Nanobody variants against a YdhG-like domain-containing protein

The target is a YdhG-like domain-containing protein from Bacilli: MADKRRENEEVNQFILKLPEDIQNIASALRKIILNSSQELQEEFKWSMPNYSYKGLVCYIQTAKSHVNLGFHRGNVLQEKDTNKLLQGSGKALRYIRVKKMEEVQPEAIASLIEEAVRLNEELSS

The starting nanobody, numbered sequentially along its chain: QLQLVESGGGLVQAGGSMRLSCAASRNGDIVIAGWHRQAPGKQRELVAKIIGGRKHYADSVKGRFTISRDNTKNTVYLQMNSLKVEDTAVYYCAAILVTRVSEYWGQGTQVTVSS

This is the structural model for those sequences.
Amino acid sequence: MADKRRENEEVNQFILKLPEDIQNIASALRKIILNSSQELQEEFKWSMPNYSYKGLVCYIQTAKSHVNLGFHRGNVLQEKDTNKLLQGSGKALRYIRVKKMEEVQPEAIASLIEEAVRLNEELSS
Amino acid sequence: QLQLVESGGGLVQAGGSMRLSCAASRNGDIVIAGWHRQAPGKQRELVAKIIGGRKHYADSVKGRFTISRDNTKNTVYLQMNSLKVEDTAVYYCAAILVTRVSEYWGQGTQVTVSS
Repeated sequence: MADKRRENEEVNQFILKLPEDIQNIASALRKIILNSSQELQEEFKWSMPNYSYKGLVCYIQTAKSHVNLGFHRGNVLQEKDTNKLLQGSGKALRYIRVKKMEEVQPEAIASLIEEAVRLNEELSS
Repeated sequence: QLQLVESGGGLVQAGGSMRLSCAASRNGDIVIAGWHRQAPGKQRELVAKIIGGRKHYADSVKGRFTISRDNTKNTVYLQMNSLKVEDTAVYYCAAILVTRVSEYWGQGTQVTVSS
């Protein structure tokens, strides 16, 4: 369970304005992210939720009919993506696209977030 | 060090068009790029962004502004059409890189729309 003290108020307001089905998915992803590492900081930047630890780790980008959990170092993470959640064909950016609540895979998502945190730790040391 | 330099601002009459450019000082793996603006007495707000090829716009500029990127010149553009006096602001280019993530910001360029 995410500690509510770590929840950013601007992100609270952003989520509350979303359509109900998108709001539910975004809220579920938010809780998984904050529970995956206690070192992650939540901020509202670029008109979306951002999560950082020694740099960007992931972000939540909402659309009309889906929610993307994005990773700017997604190409590296894809090597560890045993559940094949990551999509995208660009140079580095990958995302998990969630259209329905039942598509949320908490353990697999948490594993990818933990790996993204480790990548930032390695680059800063 | 990555540096972002905006150009293309200035004075334009309402209803007119203007194109802003944001050039990066070196090639880099930019994952998020966008434009923000700040009008006098107001908070800075996002105008447009590109993430992984997907374009997003503030409601106030949808249908009038277009963000684009020229990969060969490492340059991001904002085409502004049907300009309104309310669009008057300092426009800032911003970007996030693949590597270590600091947000990089340009110095800003003034856009003034006269009635």

All structures and outcomes here come from computation, so they are plausible predictions that no measurement has checked.

1. What does reversing a charge in the binder's CDR3 with R100D do? Prediction: The mutant comes out about level with the start, which remains the baseline. Neither is placed reliably on the target, so there are no contacts to compare.

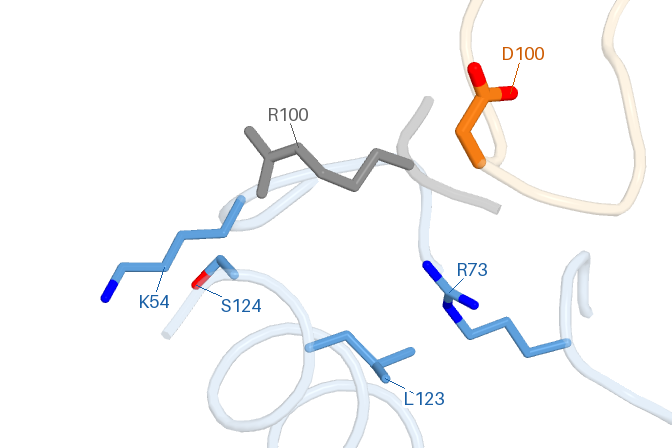
R100D with target K54, R73, L123 and S124, showing the old side chain in gray, the new in orange and target residues in blue. The close-ups each come from a single predicted structure, whose polar contacts are dashed; the text counts only contacts that most of the models share.

2. What happens when CDR2 takes I51M and G52D together? Prediction: This mutant is predicted to bind far more tightly and becomes the baseline. The nanobody now has a credible placement, with M51 against target M48, Y59, Q61 and L93, and D52 grazing target G90 and L93. Flexible methionine plausibly suits this largely hydrophobic patch, but neither mutation can be credited alone.

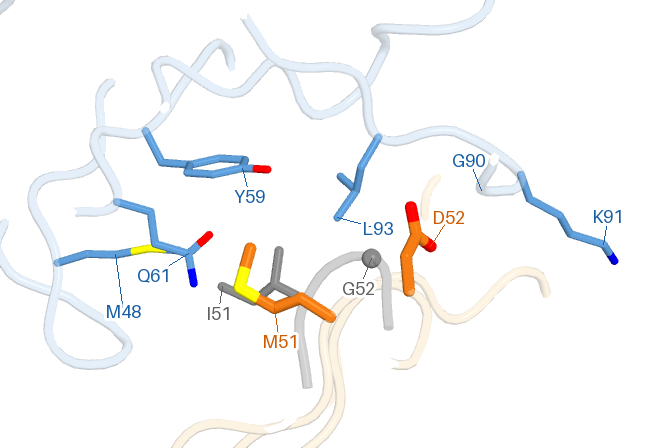
I51M and G52D with target M48, Y59, Q61, G90, K91 and L93.

3. How does an aromatic ring fare in M51F? Prediction: It is predicted to impair binding severely, so M51 stays. Where methionine fitted against the target, the nanobody no longer has a dependable position. The rigid ring may be the wrong shape for this patch.

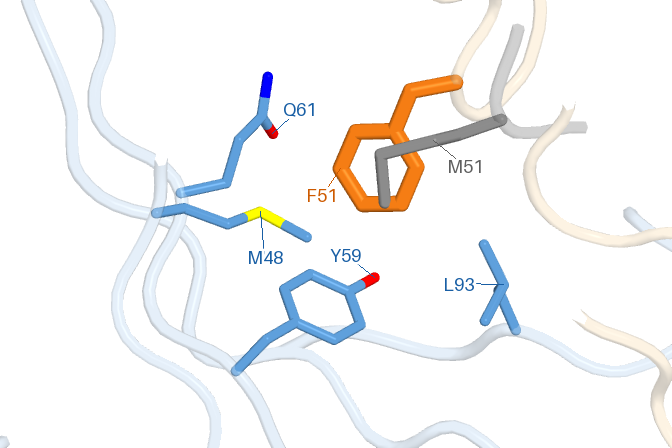
M51F with target M48, Y59, Q61 and L93.

4. And a ring at the next position, D52Y? Prediction: The mutant falls far behind, and D52 is kept. Aspartate only brushes target G90 and L93, yet tyrosine leaves the whole placement uncertain, perhaps because there is little room beside that target loop.

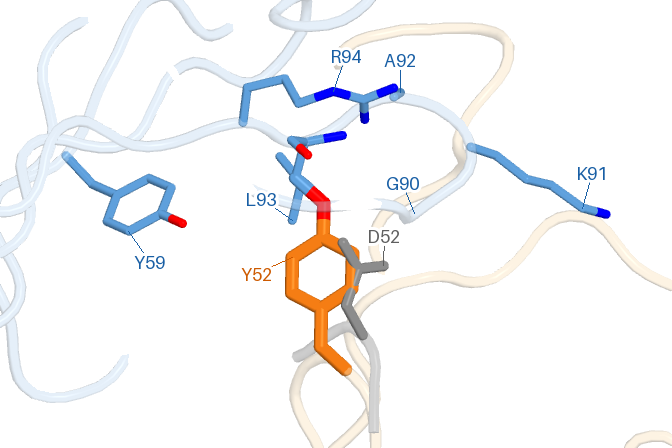
D52Y with target Y59 and G90 through R94.

5. What if M51R brings a positive charge to CDR2? Prediction: Binding is predicted to be much weaker, and the baseline stands. Arginine hydrogen-bonds to target Q61 and still meets L93, but gives up methionine's packing against M48 and Y59. Binder K49 also loses its hydrogen bond to the backbone of target W46. The new polar contact apparently cannot repay these losses.

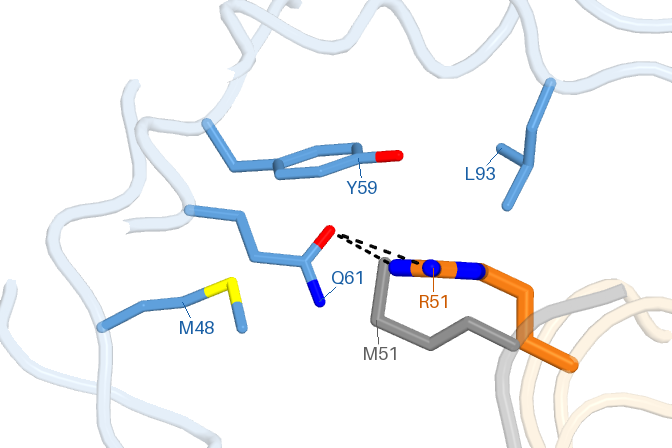
M51R beside target M48, Y59, Q61 and L93.

6. What comes of shortening an acidic side chain in CDR3 with E103D? Prediction: The mutation is predicted to improve binding and is carried forward. Both acids form a salt bridge with target K45 and a hydrogen bond to W46, but packing shifts from K45 to W46. Elsewhere, binder K49 gains a hydrogen bond to target Q61, D52 gains one to the L93 backbone, and R54 meets Y95. Binder M51, V98 and V101 lose packing against target Q61, A92 and L56, respectively. The shorter side chain seems to reseat the whole nanobody.

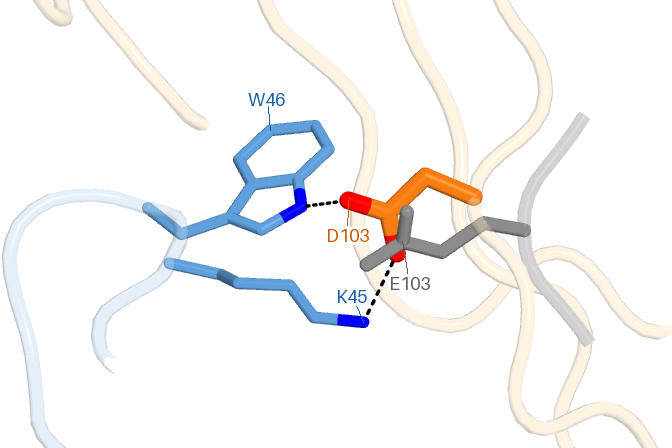
E103D with target K45 and W46.

7. How does a charge reversal in CDR2, R54E, turn out? Prediction: It comes out ahead and joins the baseline. Arginine rested against target Y95, whereas glutamate only skims Y95 and R97. Replacing a positive charge with a negative one near target R97 may matter more than the lost packing.

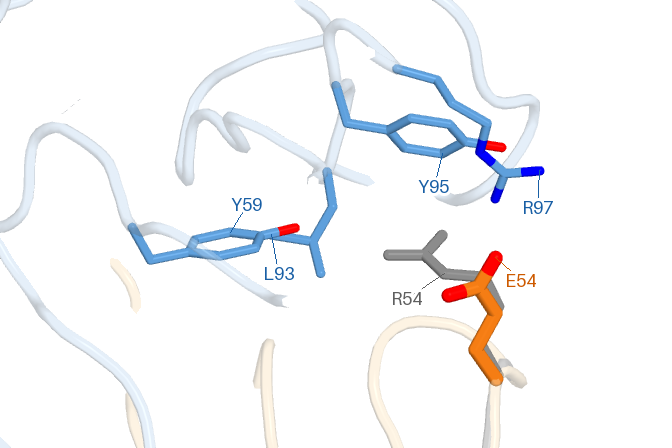
R54E with target Y59, L93, Y95 and R97.

8. What about a small polar residue in CDR3, R100S? Prediction: Predicted binding is essentially unchanged, and R100 stays. Either side chain makes only glancing contact with target L56, which suggests that this position contributes little.

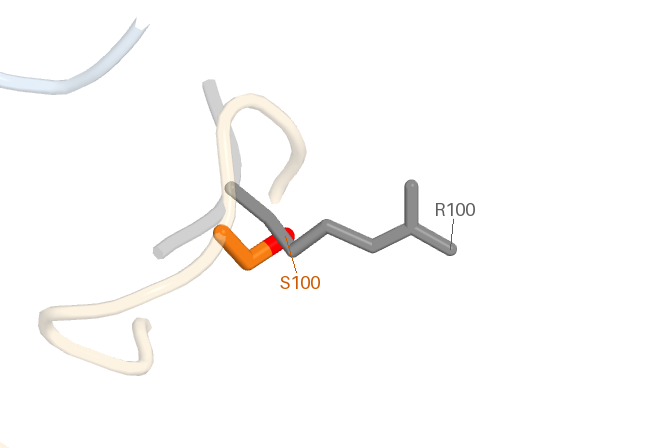
R100S, with no target residue near enough to draw.

9. What follows from enlarging two alanines, with A33H in CDR1 and A94V in CDR3? Prediction: The pair is far inferior by the score and is dropped. Position 33 still grazes target W46, and position 94 still lies against it, so the contacts do not explain the loss. Crowding is possible, but it cannot be assigned to either mutation.

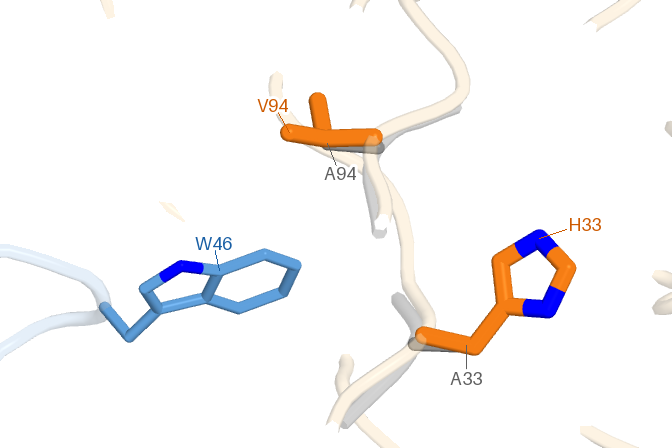
A94V and A33H with target W46.

10. Does exchanging one ring for another in CDR2, H56F, matter? Prediction: The two designs are roughly tied, so H56 remains. Both rings lean on target Q61, suggesting that histidine's polarity is dispensable. Binder L46 loses contact with target S47 at no evident cost.

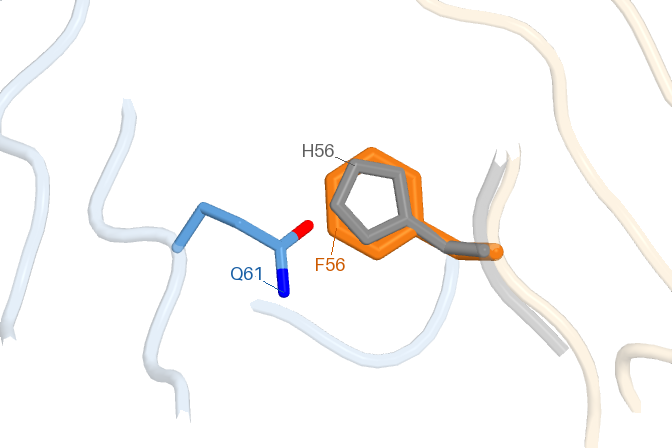
H56F with target Q61.

11. How does CDR3 respond to the added bulk of A95Y and V101I? Prediction: The mutant is predicted to bind worse, and neither mutation is kept. Tyrosine, like alanine, hardly reaches target W46. Binder V101 made a backbone hydrogen bond to target K45 and sat against G55, while I101 lacks that bond and only brushes G55. This loosening may explain the result, though either mutation could cause it.

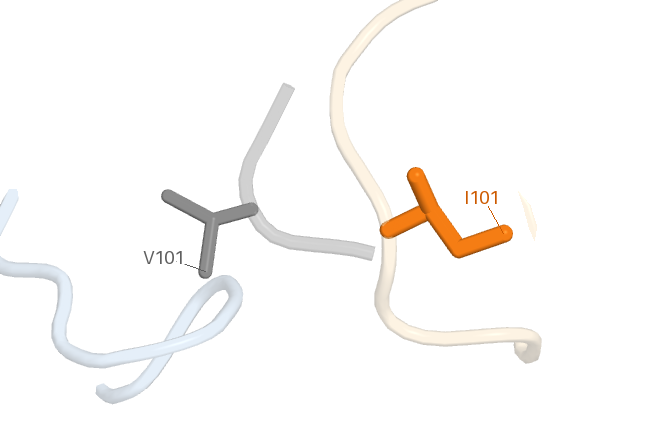
V101I, with the old binder laid onto the new pose and no target residue near enough to draw.

12. What if D52K reverses the charge at position 52? Prediction: The mutant is predicted to bind far more weakly, so aspartate stays. In this baseline, D52 nestles against target G90 and L93 and hydrogen-bonds to the backbone of K91, A92 and L93. With lysine, no reliable complex emerges. A short carboxylate can accept hydrogen bonds from backbone NH groups, which lysine's side chain cannot, and that is probably what this loop needs.

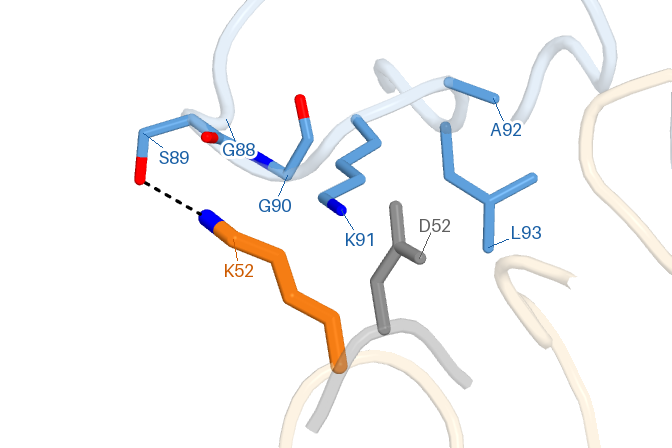
D52K with target G88 through L93.

13. What do leucines in CDR1 and CDR2, A33L and D52L, do? Prediction: They come out far behind and are discarded. Position 33 remains at the fringe of target W46. L52 touches target L93 and Y95 but loses aspartate's hydrogen bonds to the loop, and binder L46 parts from target S47. The missing bonds are a likely cause, although A33L may contribute.

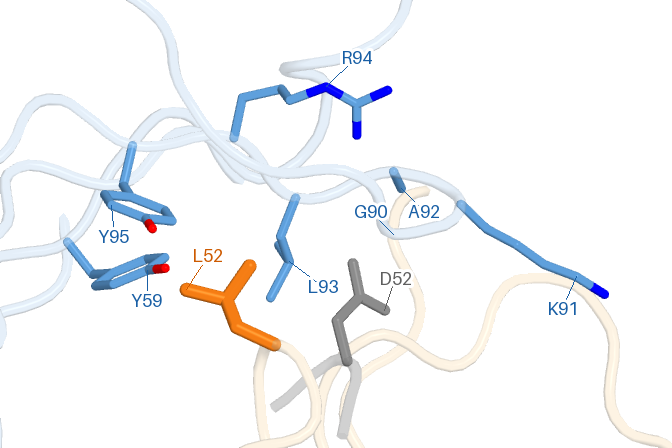
D52L with target Y59 and G90 through Y95.

14. How does an amide compare with a ring in H56Q? Prediction: The mutation is predicted to impair binding, and the baseline holds. Glutamine keeps the contact with target Q61 and adds a hydrogen bond to it. Binder M51 also regains Q61, while binder L46 loses target S47. That loss occurred harmlessly with H56F, so the contacts give no clear explanation, and position 56 may simply prefer a ring.

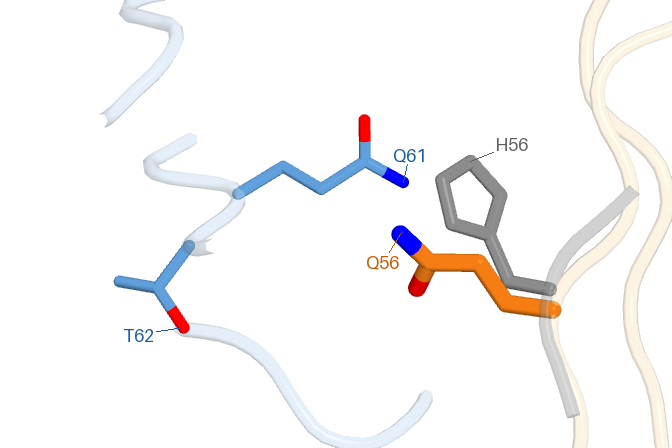
H56Q with target Q61 and T62.

15. What results from trimming a CDR3 side chain with I96A? Prediction: The mutant is predicted to bind better and becomes the baseline. Alanine lies against target W46, as isoleucine did. Meanwhile, binder D52 gains packing against target K91, and binder V98 forms a backbone-to-backbone hydrogen bond with target L56. Less bulk may let CDR3 settle closer.

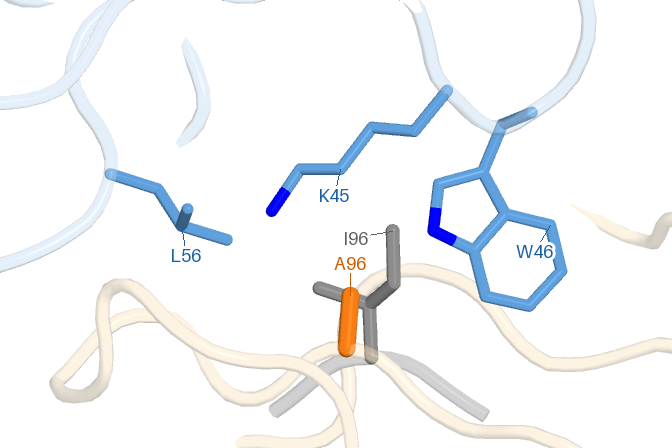
I96A with target K45, W46 and L56.

16. And what does one extra carbon in CDR3, V98I, bring? Prediction: It makes no appreciable difference, and V98 is retained. Both residues contact target H72 and R73 and keep the main-chain hydrogen bond with target L56, so the added carbon appears merely tolerated.

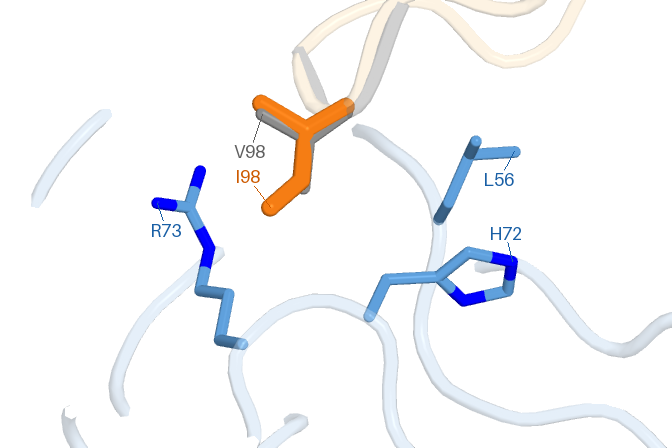
V98I with target L56, H72 and R73.

The best design overall carries I51M, G52D, R54E, I96A and E103D, has a confidently modelled interface, and is predicted to bind far more tightly than the start: QLQLVESGGGLVQAGGSMRLSCAASRNGDIVIAGWHRQAPGKQRELVAKIMDGEKHYADSVKGRFTISRDNTKNTVYLQMNSLKVEDTAVYYCAAALVTRVSDYWGQGTQVTVSS

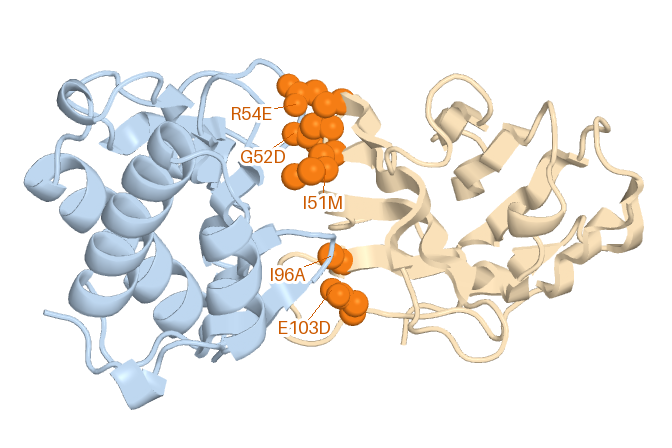
The final complex, with the target in pale blue, the binder in pale orange and side chains that differ from the start as orange spheres.

What, then, does this target want from a binder? In CDR2, the predictions favor flexible, hydrophobic methionine at 51 against target M48, Y59 and L93, and aspartate at 52 to hydrogen-bond with the backbone of target K91 to L93. They also prefer glutamate to arginine at 54, and a ring at 56 beside target Q61.

Target W46 is the other focus, surrounded by binder I32, H36, L46, K49, A94, A96 and D103. Here the predictions favor a small side chain at 96 and a short acid at 103, which also pairs with target K45. Binder V98 and V101 add backbone hydrogen bonds to target L56 and K45, while position 100 appears tolerant.

The predictions argue against aromatic or positively charged residues at 51 and 52. They also disfavor added bulk at 33, 94, 95 and 101, though that evidence comes only from paired mutations.